Nanobody variants against bacterial dephospho-CoA kinase

This site on bacterial dephospho-CoA kinase posed a problem of mixed chemistry. Its helices, strands and loops placed acidic and basic side chains beside small hydrophobic patches. Any binder covering such a surface must displace water from polar groups and offer them new partners, while also fitting the nonpolar ground between them. All structures and binding effects described here were inferred by computation, and none was observed experimentally.

Target sequence: MSRILHVGLTGGIASGKSAVSQRLAEHGAIIIDADQLAREVVEVGTEGLAEVIAEFGQDVVGEDSSLDRTALGNVIFDDDDARGRLNAIIHPRVREAAARLRDAAPEGSVVVEDIPLLVETGQQDRFDVLVVVEAPEEERLRRMGEERGMDRSEAESRMSAQTTDRERAAAADVVLDNSGTLEELHAQTDRLWTELRTQIR

Starting nanobody sequence: EVQLLESGGGEVQPGGSLRLSCAASGFSFDFLNLSWYRQAPGKQREWVSVITGFGTTEYAESVKGRFTISRDNAKNTLYLQMSSLRAEDTAVYYCAKRRLRRDGGGYYWGQGTLVTVKP

Backbone model:
Amino acid sequence: MSRILHVGLTGGIASGKSAVSQRLAEHGAIIIDADQLAREVVEVGTEGLAEVIAEFGQDVVGEDSSLDRTALGNVIFDDDDARGRLNAIIHPRVREAAARLRDAAPEGSVVVEDIPLLVETGQQDRFDVLVVVEAPEEERLRRMGEERGMDRSEAESRMSAQTTDRERAAAADVVLDNSGTLEELHAQTDRLWTELRTQIR
Amino acid sequence: EVQLLESGGGEVQPGGSLRLSCAASGFSFDFLNLSWYRQAPGKQREWVSVITGFGTTEYAESVKGRFTISRDNAKNTLYLQMSSLRAEDTAVYYCAKRRLRRDGGGYYWGQGTLVTVKP
């Protein structure tokens, strides 16, 4: 039916989603990283950066003419309306960039879009297969604290701002379990790859 | 064609146990999530439990600690072990598989199996 298999990949903060993405890439999956595209669409010289400057002013631009991500972050952190206006600039451009990458993919490819807030933003139905990476809540909190330097209260706040494991699992076709070792997660990912390949045929 | 066939329903006394089965056919993707839903007379269908292809489970609060979902991928069969049954568990129970978007979205449903918990 389709010349490619379009896979959505998501998971809660600190769930281990990047390890899954990297392992799928090692198998030959084409990875479309939504966070990376979001950065690229507002690089120096892009129409996206020009629109951000028009909306938020020169205060969000550094001396090298690139986006000052810290300054922009401060503008939108406590301001849902500002965040919405920024997203209205960014999201269409990310979607267009992702579409170009999908269209360029060779016939028979597995194309994985790695989208951190996939379920929260209602994108579940864009994909042939939705994959969610889960990890235990206390392990995610530990990773945010010990590996990222985030205090516990901030980590709990960021987790509560995302949807729940139950809601992600309800949306997902496949849930990968990151409660064990990296080797166990890789084994699950390898099995997932085998199954994704059978879906292309 | 995807087909789901529930069995194992029946009448049981409060505090009793039943094991439901759902035989599945018509699909080859062994790692999809499988779910149980239920519908009491006059009520909307409600989610009960989900199991992933790797065995991770989630449950509705109303059944946590009393119900256990499991799957046998070699036999393509989903199970729901129900214990400590209560009158409010009386419902038609359905197994469900998510339909891929390119196939129209939504869920494939079985015909259902009736569980009745008698006073």
């Amino acid at each position: 039916m389709s010349r490619i298999l379009h896979v959505g990949l998501t998971g809660g903060i600190a769930s281990g989603k990047s390890a899954v993405s990297q392992r799928l890439a090692e198998h030959g999956a084409i990875i479309i990283d939504a966070d990376q595209l979001a950065r690229e669409v507002v690089e120096v010289g892009t129409e996206g950066l020009a629109e951000v400057i028009a909306e938020f002013g020169q205060d969000v631009v550094g001396e090298d003419s690139s986006l000052d991500r810290t300054a922009l972050g401060n503008v939108i952190f406590d301001d849902d309306d500002a965040r919405g206006r920024l997203n209205a600039i960014i999201h269409p451009r990310v979607r267009e960039a992702a579409a170009r990458l999908r269209d360029a993919a060779p016939e028979g490819s597995v194309v994985v879009e790695d989208i951190p807030l996939l379920v929260e933003t209602g994108q579940q139905d864009r994909f042939d297969v939705l994959v969610v990476v889960e990890a235990p809540e206390e392990e995610r909190l530990r990773r945010m604290g010990e590996e990222r330097g985030m205090d516990r209260s901030e980590a709990e706040s960021r987790m509560s701002a995302q949807t729940t494991d139950r809601e992600r699992a309800a949306a997902a076709d496949v849930v990968l379990d990151n409660s064990g070792t990296l080797e166990e997660l890789h084994a699950q990912t390898d099995r997932l790859w085998t199954e994704l390949r059978t879906q292309i045929r | 064609e995807v087909q789901l066939l529930e069995s194992g329903g029946g009448e049981v006394q409060p505090g009793g146990s039943l094991r439901l089965s759902c035989a599945a056919s018509g699909f080859s993707f062994d790692f999809l999530n499988l779910s149980w839903y239920r519908q009491a007379p006059g009520k909307q269908r409600e989610w009960v439990s989900v199991i992933t292809g790797f065995g991770t489970t989630e449950y509705a609060e109303s059944v946590k600690g009393r119900f256990t979902i499991s799957r046998d991928n070699a036999k393509n069969t989903l199970y729901l072990q129900m214990s400590s049954l209560r009158a409010e568990d009386t419902a038609v129970y359905y197994c469900a598989k998510r339909r891929l978007r390119r196939d129209g979205g939504g869920y494939y449903w079985g015909q259902g199996t009736l569980v009745t918990v008698k006073p």

Each variant was made from, and compared with, the best design up to that point, called the baseline. Residues of the kinase are marked as the target's, and all others belong to the nanobody.

F31Y, in CDR1, ranked lower than the starting design. F31 had rested against target V174, R191 and E195. The tyrosine kept the contact with target E195 and formed a hydrogen bond to target Q199, but lost the rest of that packing. The new polar bond apparently did not repay the loss, and F31 stayed.

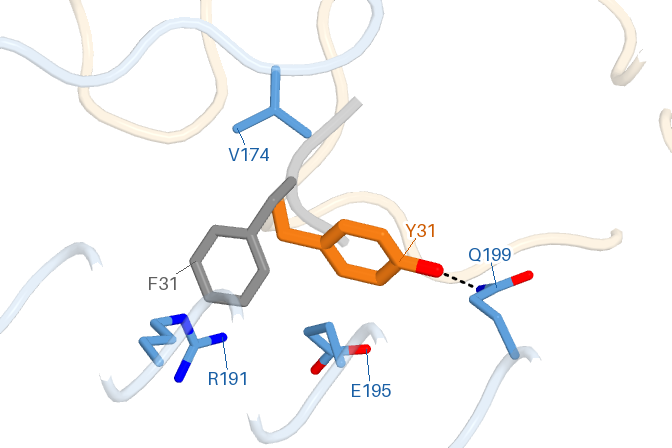
F31Y is shown with the old side chain in gray, the new one in orange, and target V174, R191, E195 and Q199 in blue. Throughout, dashed lines are the polar contacts of just the one model drawn; the discussion ignores those that don't recur across predictions.

R98V, in CDR3, greatly reduced predicted binding. The arginine had formed salt bridges with target D125 and D173 and also lay against the latter. With valine, the complex could not be modelled reliably. A short, uncharged side chain cannot pair with these carboxylates, which was the likely cost.

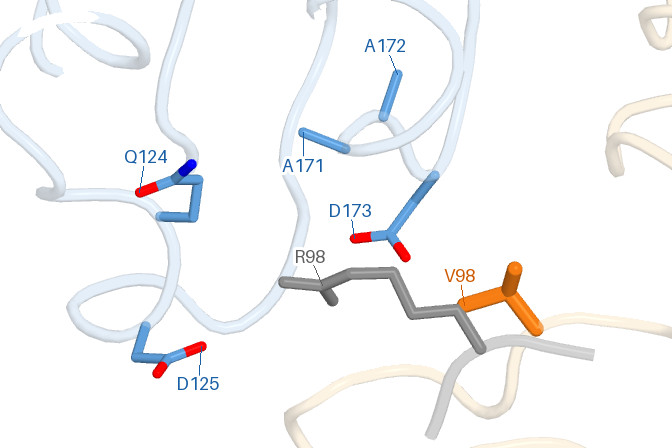
R98V is shown with target Q124, D125, A171, A172 and D173.

R98N also underperformed in silico, though less severely. No dependable arrangement emerged to show what replaced the salt bridges to target D125 and D173. Asparagine can donate hydrogen bonds, but it is neutral and much shorter than arginine, so polarity alone seemed insufficient here. The baseline kept R98.

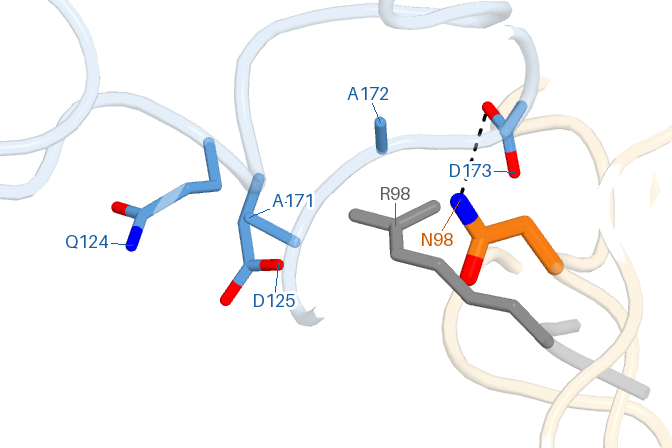
R98N appears beside target Q124, D125, A171, A172 and D173.

With R102D, further along CDR3, the design ranked far lower. R102 had made a salt bridge with target D128, whereas the aspartate variant had no well-defined placement. Reversing the charge would set one carboxylate near another, plausibly turning an attraction into a repulsion, and the mutation was dropped.

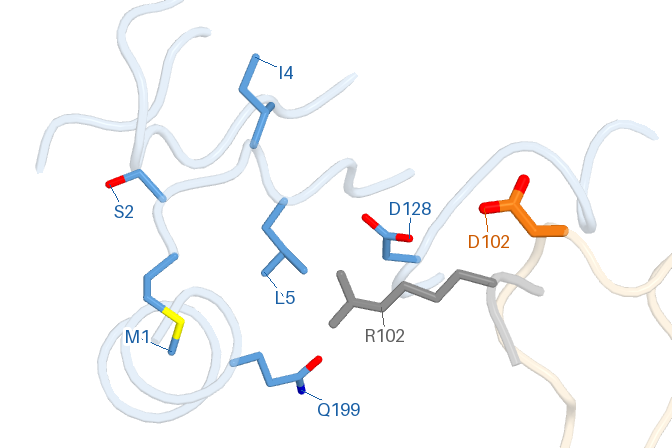
R102D is shown among target S2, I4, L5, D128 and Q199.

R101D, the same reversal at the neighbouring position, reduced predicted binding. R101 had lain against target R126 without forming a salt bridge, and the contacts of the aspartate remained uncertain. An acid might seem a natural partner for that target arginine, but target D125 and D128 lay in the same stretch and may have made added negative charge unfavorable.

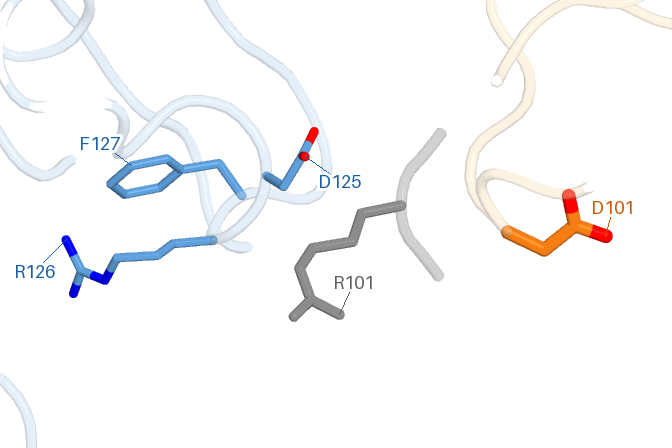
R101D is shown with target D125, R126 and F127.

F29I + F31W + Y107L strongly underperformed the baseline in silico. In CDR1, F29 had made no consistent contact, while F31 had packed against target V174, R191 and E195. Y107, in CDR3, had only grazed target A170. The variant could not be placed with confidence. Tryptophan may have been too bulky, or the other mutations may have disturbed the loops, but their effects could not be separated.

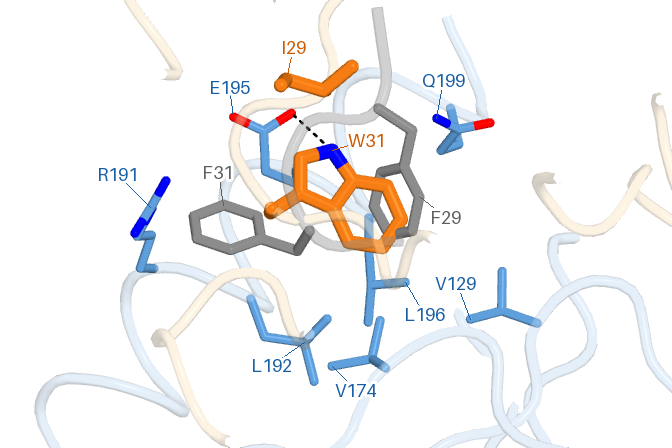
F31W and F29I are shown with target residues including V174, R191, L192 and E195.

Predicted binding fell sharply with F54N, in CDR2. The phenylalanine ring had covered target L176 and Q188, and no trustworthy binding geometry was found for the asparagine. A small amide offers much less nonpolar surface than a ring, so lost packing was a reasonable explanation. The starting design remained the baseline.

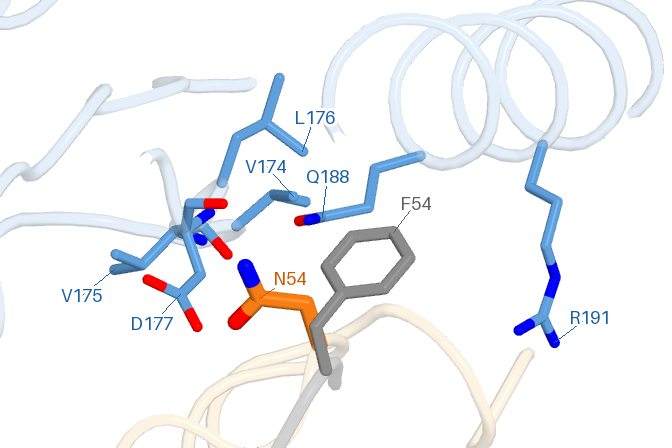
F54N appears with target V174, V175, L176, D177, Q188 and R191.

S28T, in CDR1, ranked higher and became the baseline. Serine had only brushed target E195, and threonine made similarly light contact with target R191, E195 and R201. Elsewhere, R101 gained a hydrogen bond to the backbone of target Q124 and a salt bridge with target D125. The added methyl group may have altered how the loop or the whole nanobody sat, but the local contacts did not clearly explain the gain.

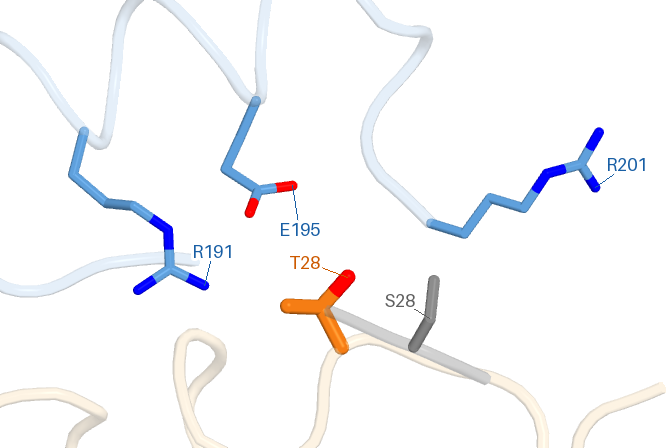
S28T is shown with target R191, E195 and R201.

L100R, in CDR3, improved predicted binding and was carried forward with S28T. Leucine had leaned on target I200, whereas arginine lay along target D128 and donated a hydrogen bond to the backbone of target Q199. T28 now packed against target E195 and hydrogen-bonded to it, and N33 gained contact with target A172. Meanwhile, R101 gave up its interactions with target Q124 and D125. A long, positive side chain probably suited this combination of a nearby acid and an available carbonyl, although R100 formed no salt bridge.

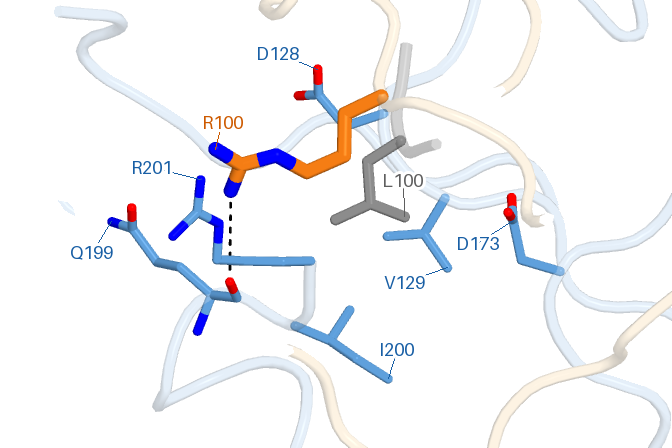
L100R is shown among target D128, V129, D173, Q199, I200 and R201.

D30Q, in CDR1, ranked far below this new baseline. D30 had been paired with target R191 in a salt bridge, and the glutamine variant gave no reliable complex. Glutamine is polar but neutral, so the lost charge pair was the likely cause. This suggested that the preferred charge was local, with an acid suiting the part of CDR1 that faced a basic target residue.

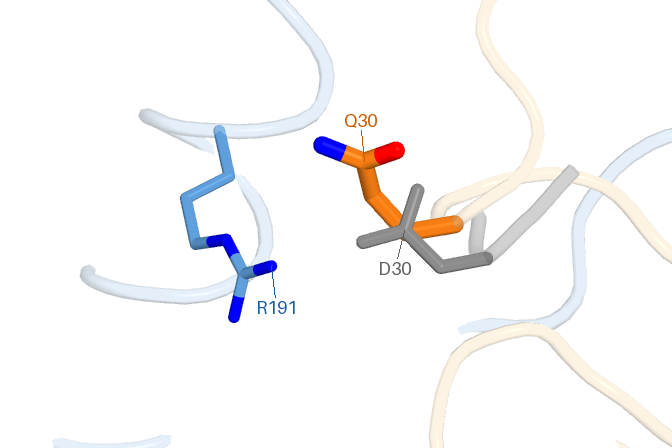
D30Q appears beside target R191.

R101A outperformed the baseline in silico and was kept. The CDR3 arginine had packed against target R126 and F127, with a hydrogen bond between its own backbone and that of target F127. Alanine retained both the bond and the packing at target F127 while losing contact with target R126. The useful interaction therefore seemed not to need a long side chain, and trimming it may have relieved repulsion between the arginines. Unlike the earlier aspartate, alanine did so without bringing negative charge toward the target's acids.

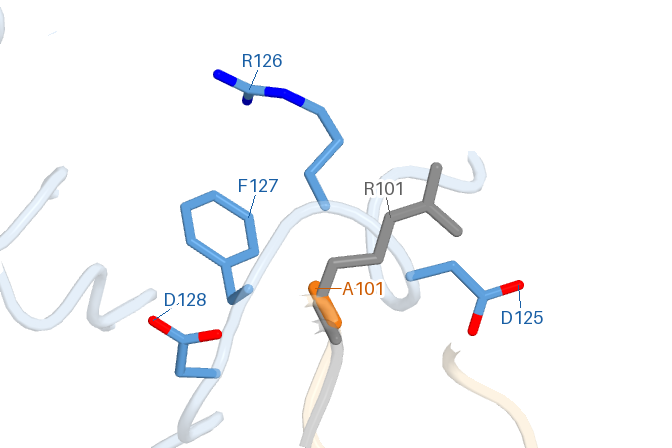
R101A is shown with target D125, R126, F127 and D128.

F54Y left predicted binding essentially unchanged and was not adopted on its own. In this baseline, F54 rested on target Q188, and tyrosine did the same. Elsewhere, L32 gained contact with target D173, the A101 backbone bonded to target D128, and E58 was no longer close to target E134, all without a net benefit. Taken with F54N, the result suggested that the ring mattered at this CDR2 position and that a hydroxyl was simply tolerated.

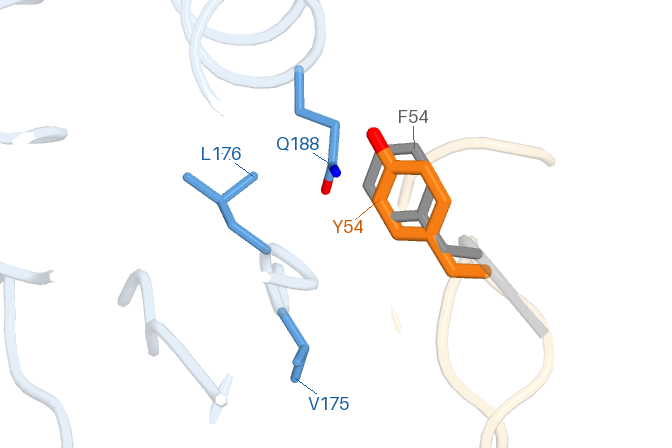
F54Y appears with target V175, L176 and Q188.

K97R + R98H + A101L, all in CDR3, greatly reduced predicted binding. Position 97 had no stable target contact before or after. R98 had hydrogen-bonded to the backbone of target Q124, F127 and D128 and formed a salt bridge with target D173. Histidine instead sat against target A171, A172 and D173, with hydrogen bonds to the target A171 backbone and to target D173. L101 packed against target R126 but lacked alanine's backbone bond to target F127, and Y107 lost a bond to the backbone of target A170. Losing hold of the backbone around target F127 probably mattered, though no single mutation could be blamed.

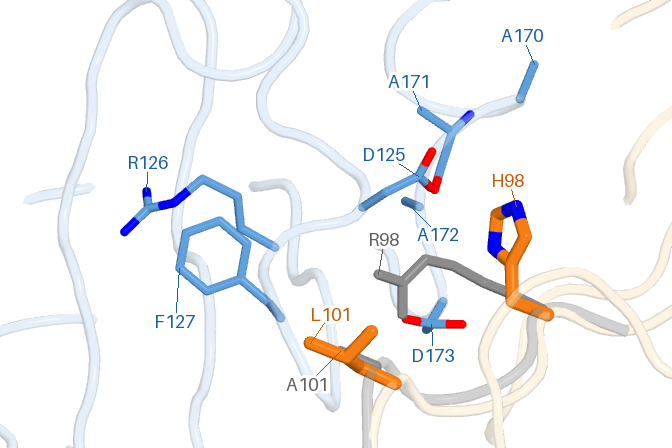
R98H and A101L are shown with target D125 to F127 and A170 to D173.

R98Y ranked far lower as well. It removed the side chain that had linked target D173 with the backbone of target Q124, F127 and D128, and the position of the tyrosine could not be established. Tyrosine has considerable reach, but its rigid, neutral ring was probably a poor substitute for a flexible cation among so many oxygen atoms. R98 again stayed.

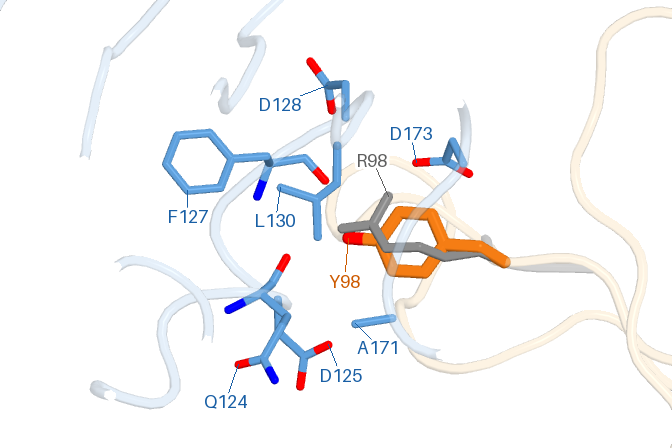
R98Y is shown among target Q124, D125, F127, D128, L130, A171 and D173.

F31L + F54Y + E58Y improved predicted binding, and all three mutations entered the baseline. In CDR1, leucine kept the packing against target V174 and E195 but gave up target R191 and L192. In CDR2, Y54 touched target D177 as well as Q188. E58, also in CDR2, had lain against target R166 with its charge close to the like charge of target E134. Y58 instead hydrogen-bonded to target E134 and spread across target E134, D165, R166 and A169. R102 also gained a bond to the backbone of target I200. Exchanging a repulsion for a hydrogen bond and broad packing made E58Y a plausible contributor, particularly as F54Y alone had been neutral, but neither E58Y nor F31L was tested separately.

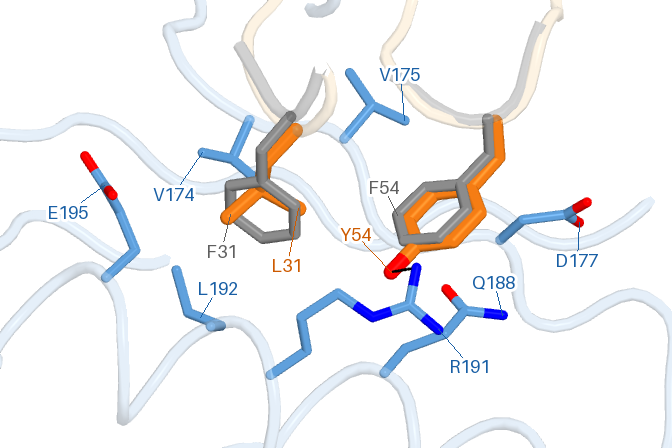
F31L and F54Y are shown with target V174, V175, D177, Q188, R191, L192 and E195.

L32H + R100Y + Y107F underperformed in silico and was set aside. In CDR1, L32 had only skimmed target D173 and V174, while histidine packed against target D173 and E195. In CDR3, Y100 contacted target D128, V129 and Q199, and a hydrogen bond to target Q199 replaced the arginine's bond to that residue's backbone. Position 107 stayed marginal, grazing target A170 but no longer A171. N33 gained a bond to the backbone of target V175, and R98 gained a salt bridge with target D125 and a bond to the backbone of target A171. However, R98 lost its bonds to the backbone of target F127 and D128, and A101 lost its own to target F127. These losses may have outweighed the new contacts, although the responsible mutation was not isolated.

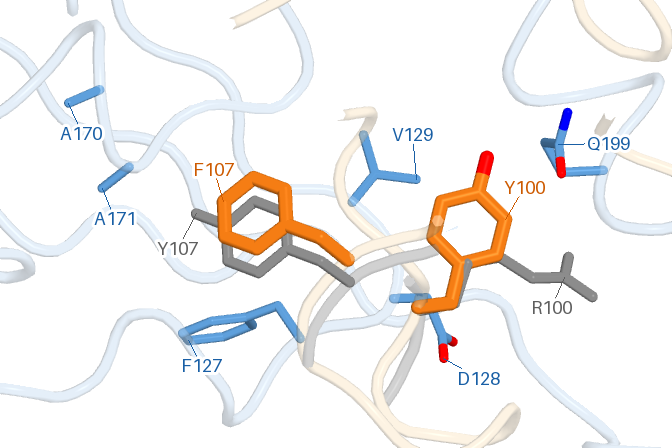
R100Y and Y107F appear with target F127, D128, V129, A170, A171 and Q199.

R98K ranked about level with the baseline, which kept its arginine. Lysine still lay against target D173 and bonded to the backbone of target Q124. It added a bond to the backbone of target A171, but lacked the salt bridge and the bonds to target F127 and D128. Among the replacements tried here, only this one was tolerated, suggesting that a long, flexible, positive side chain mattered more than any exact set of partners.

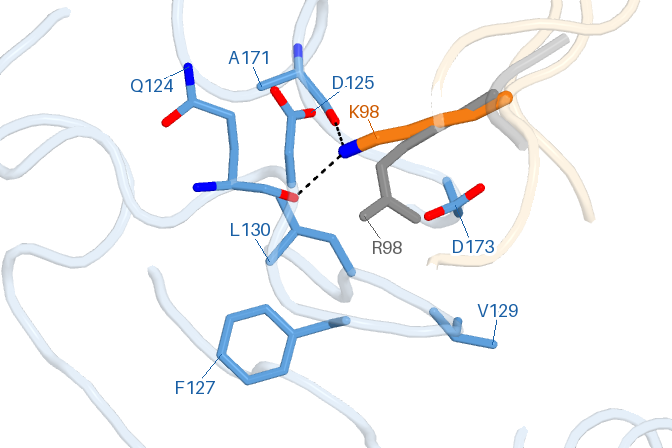
R98K is shown among target Q124, D125, F127, V129, L130, A171 and D173.

The best design overall carried S28T + F31L + F54Y + E58Y + L100R + R101A. It ranked far higher than the start, and its interface was predicted with confidence.

Final nanobody sequence: EVQLLESGGGEVQPGGSLRLSCAASGFTFDLLNLSWYRQAPGKQREWVSVITGYGTTYYAESVKGRFTISRDNAKNTLYLQMSSLRAEDTAVYYCAKRRRARDGGGYYWGQGTLVTVKP

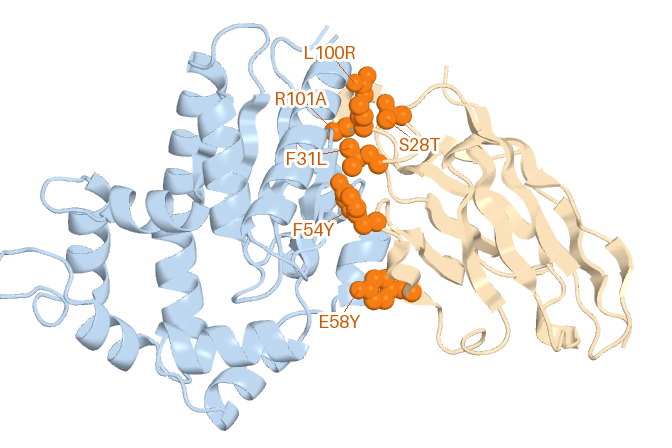
The whole final complex is shown with the target in pale blue, the nanobody in pale orange, and the side chains that differ from the start as orange spheres.

The predictions favored a CDR3 that met the target's acids and exposed backbone with well-placed positive charge. That meant arginine or lysine at position 98 near target D173, and arginine at positions 100 and 102 beside target D128. Position 101 did best as alanine, with its backbone bonded to target F127.

Outside CDR3, the predictions favored threonine at position 28 near target E195, aspartate over glutamine at position 30, and an aromatic ring at position 54 against target Q188. Leucine at position 31 on target V174 and tyrosine at position 58 beside target E134 were supported only as part of a combination. N33 bonded to the backbone of target A169, A172 and D173, while W47, V50 and T52 supplied packing, but these positions were never varied. The changes to avoid, according to the predictions, were acids at positions 101 and 102, short or aromatic residues at 98, a small polar residue at 54, loss of the charge at 30, and tyrosine, or possibly anything larger than phenylalanine, at 31.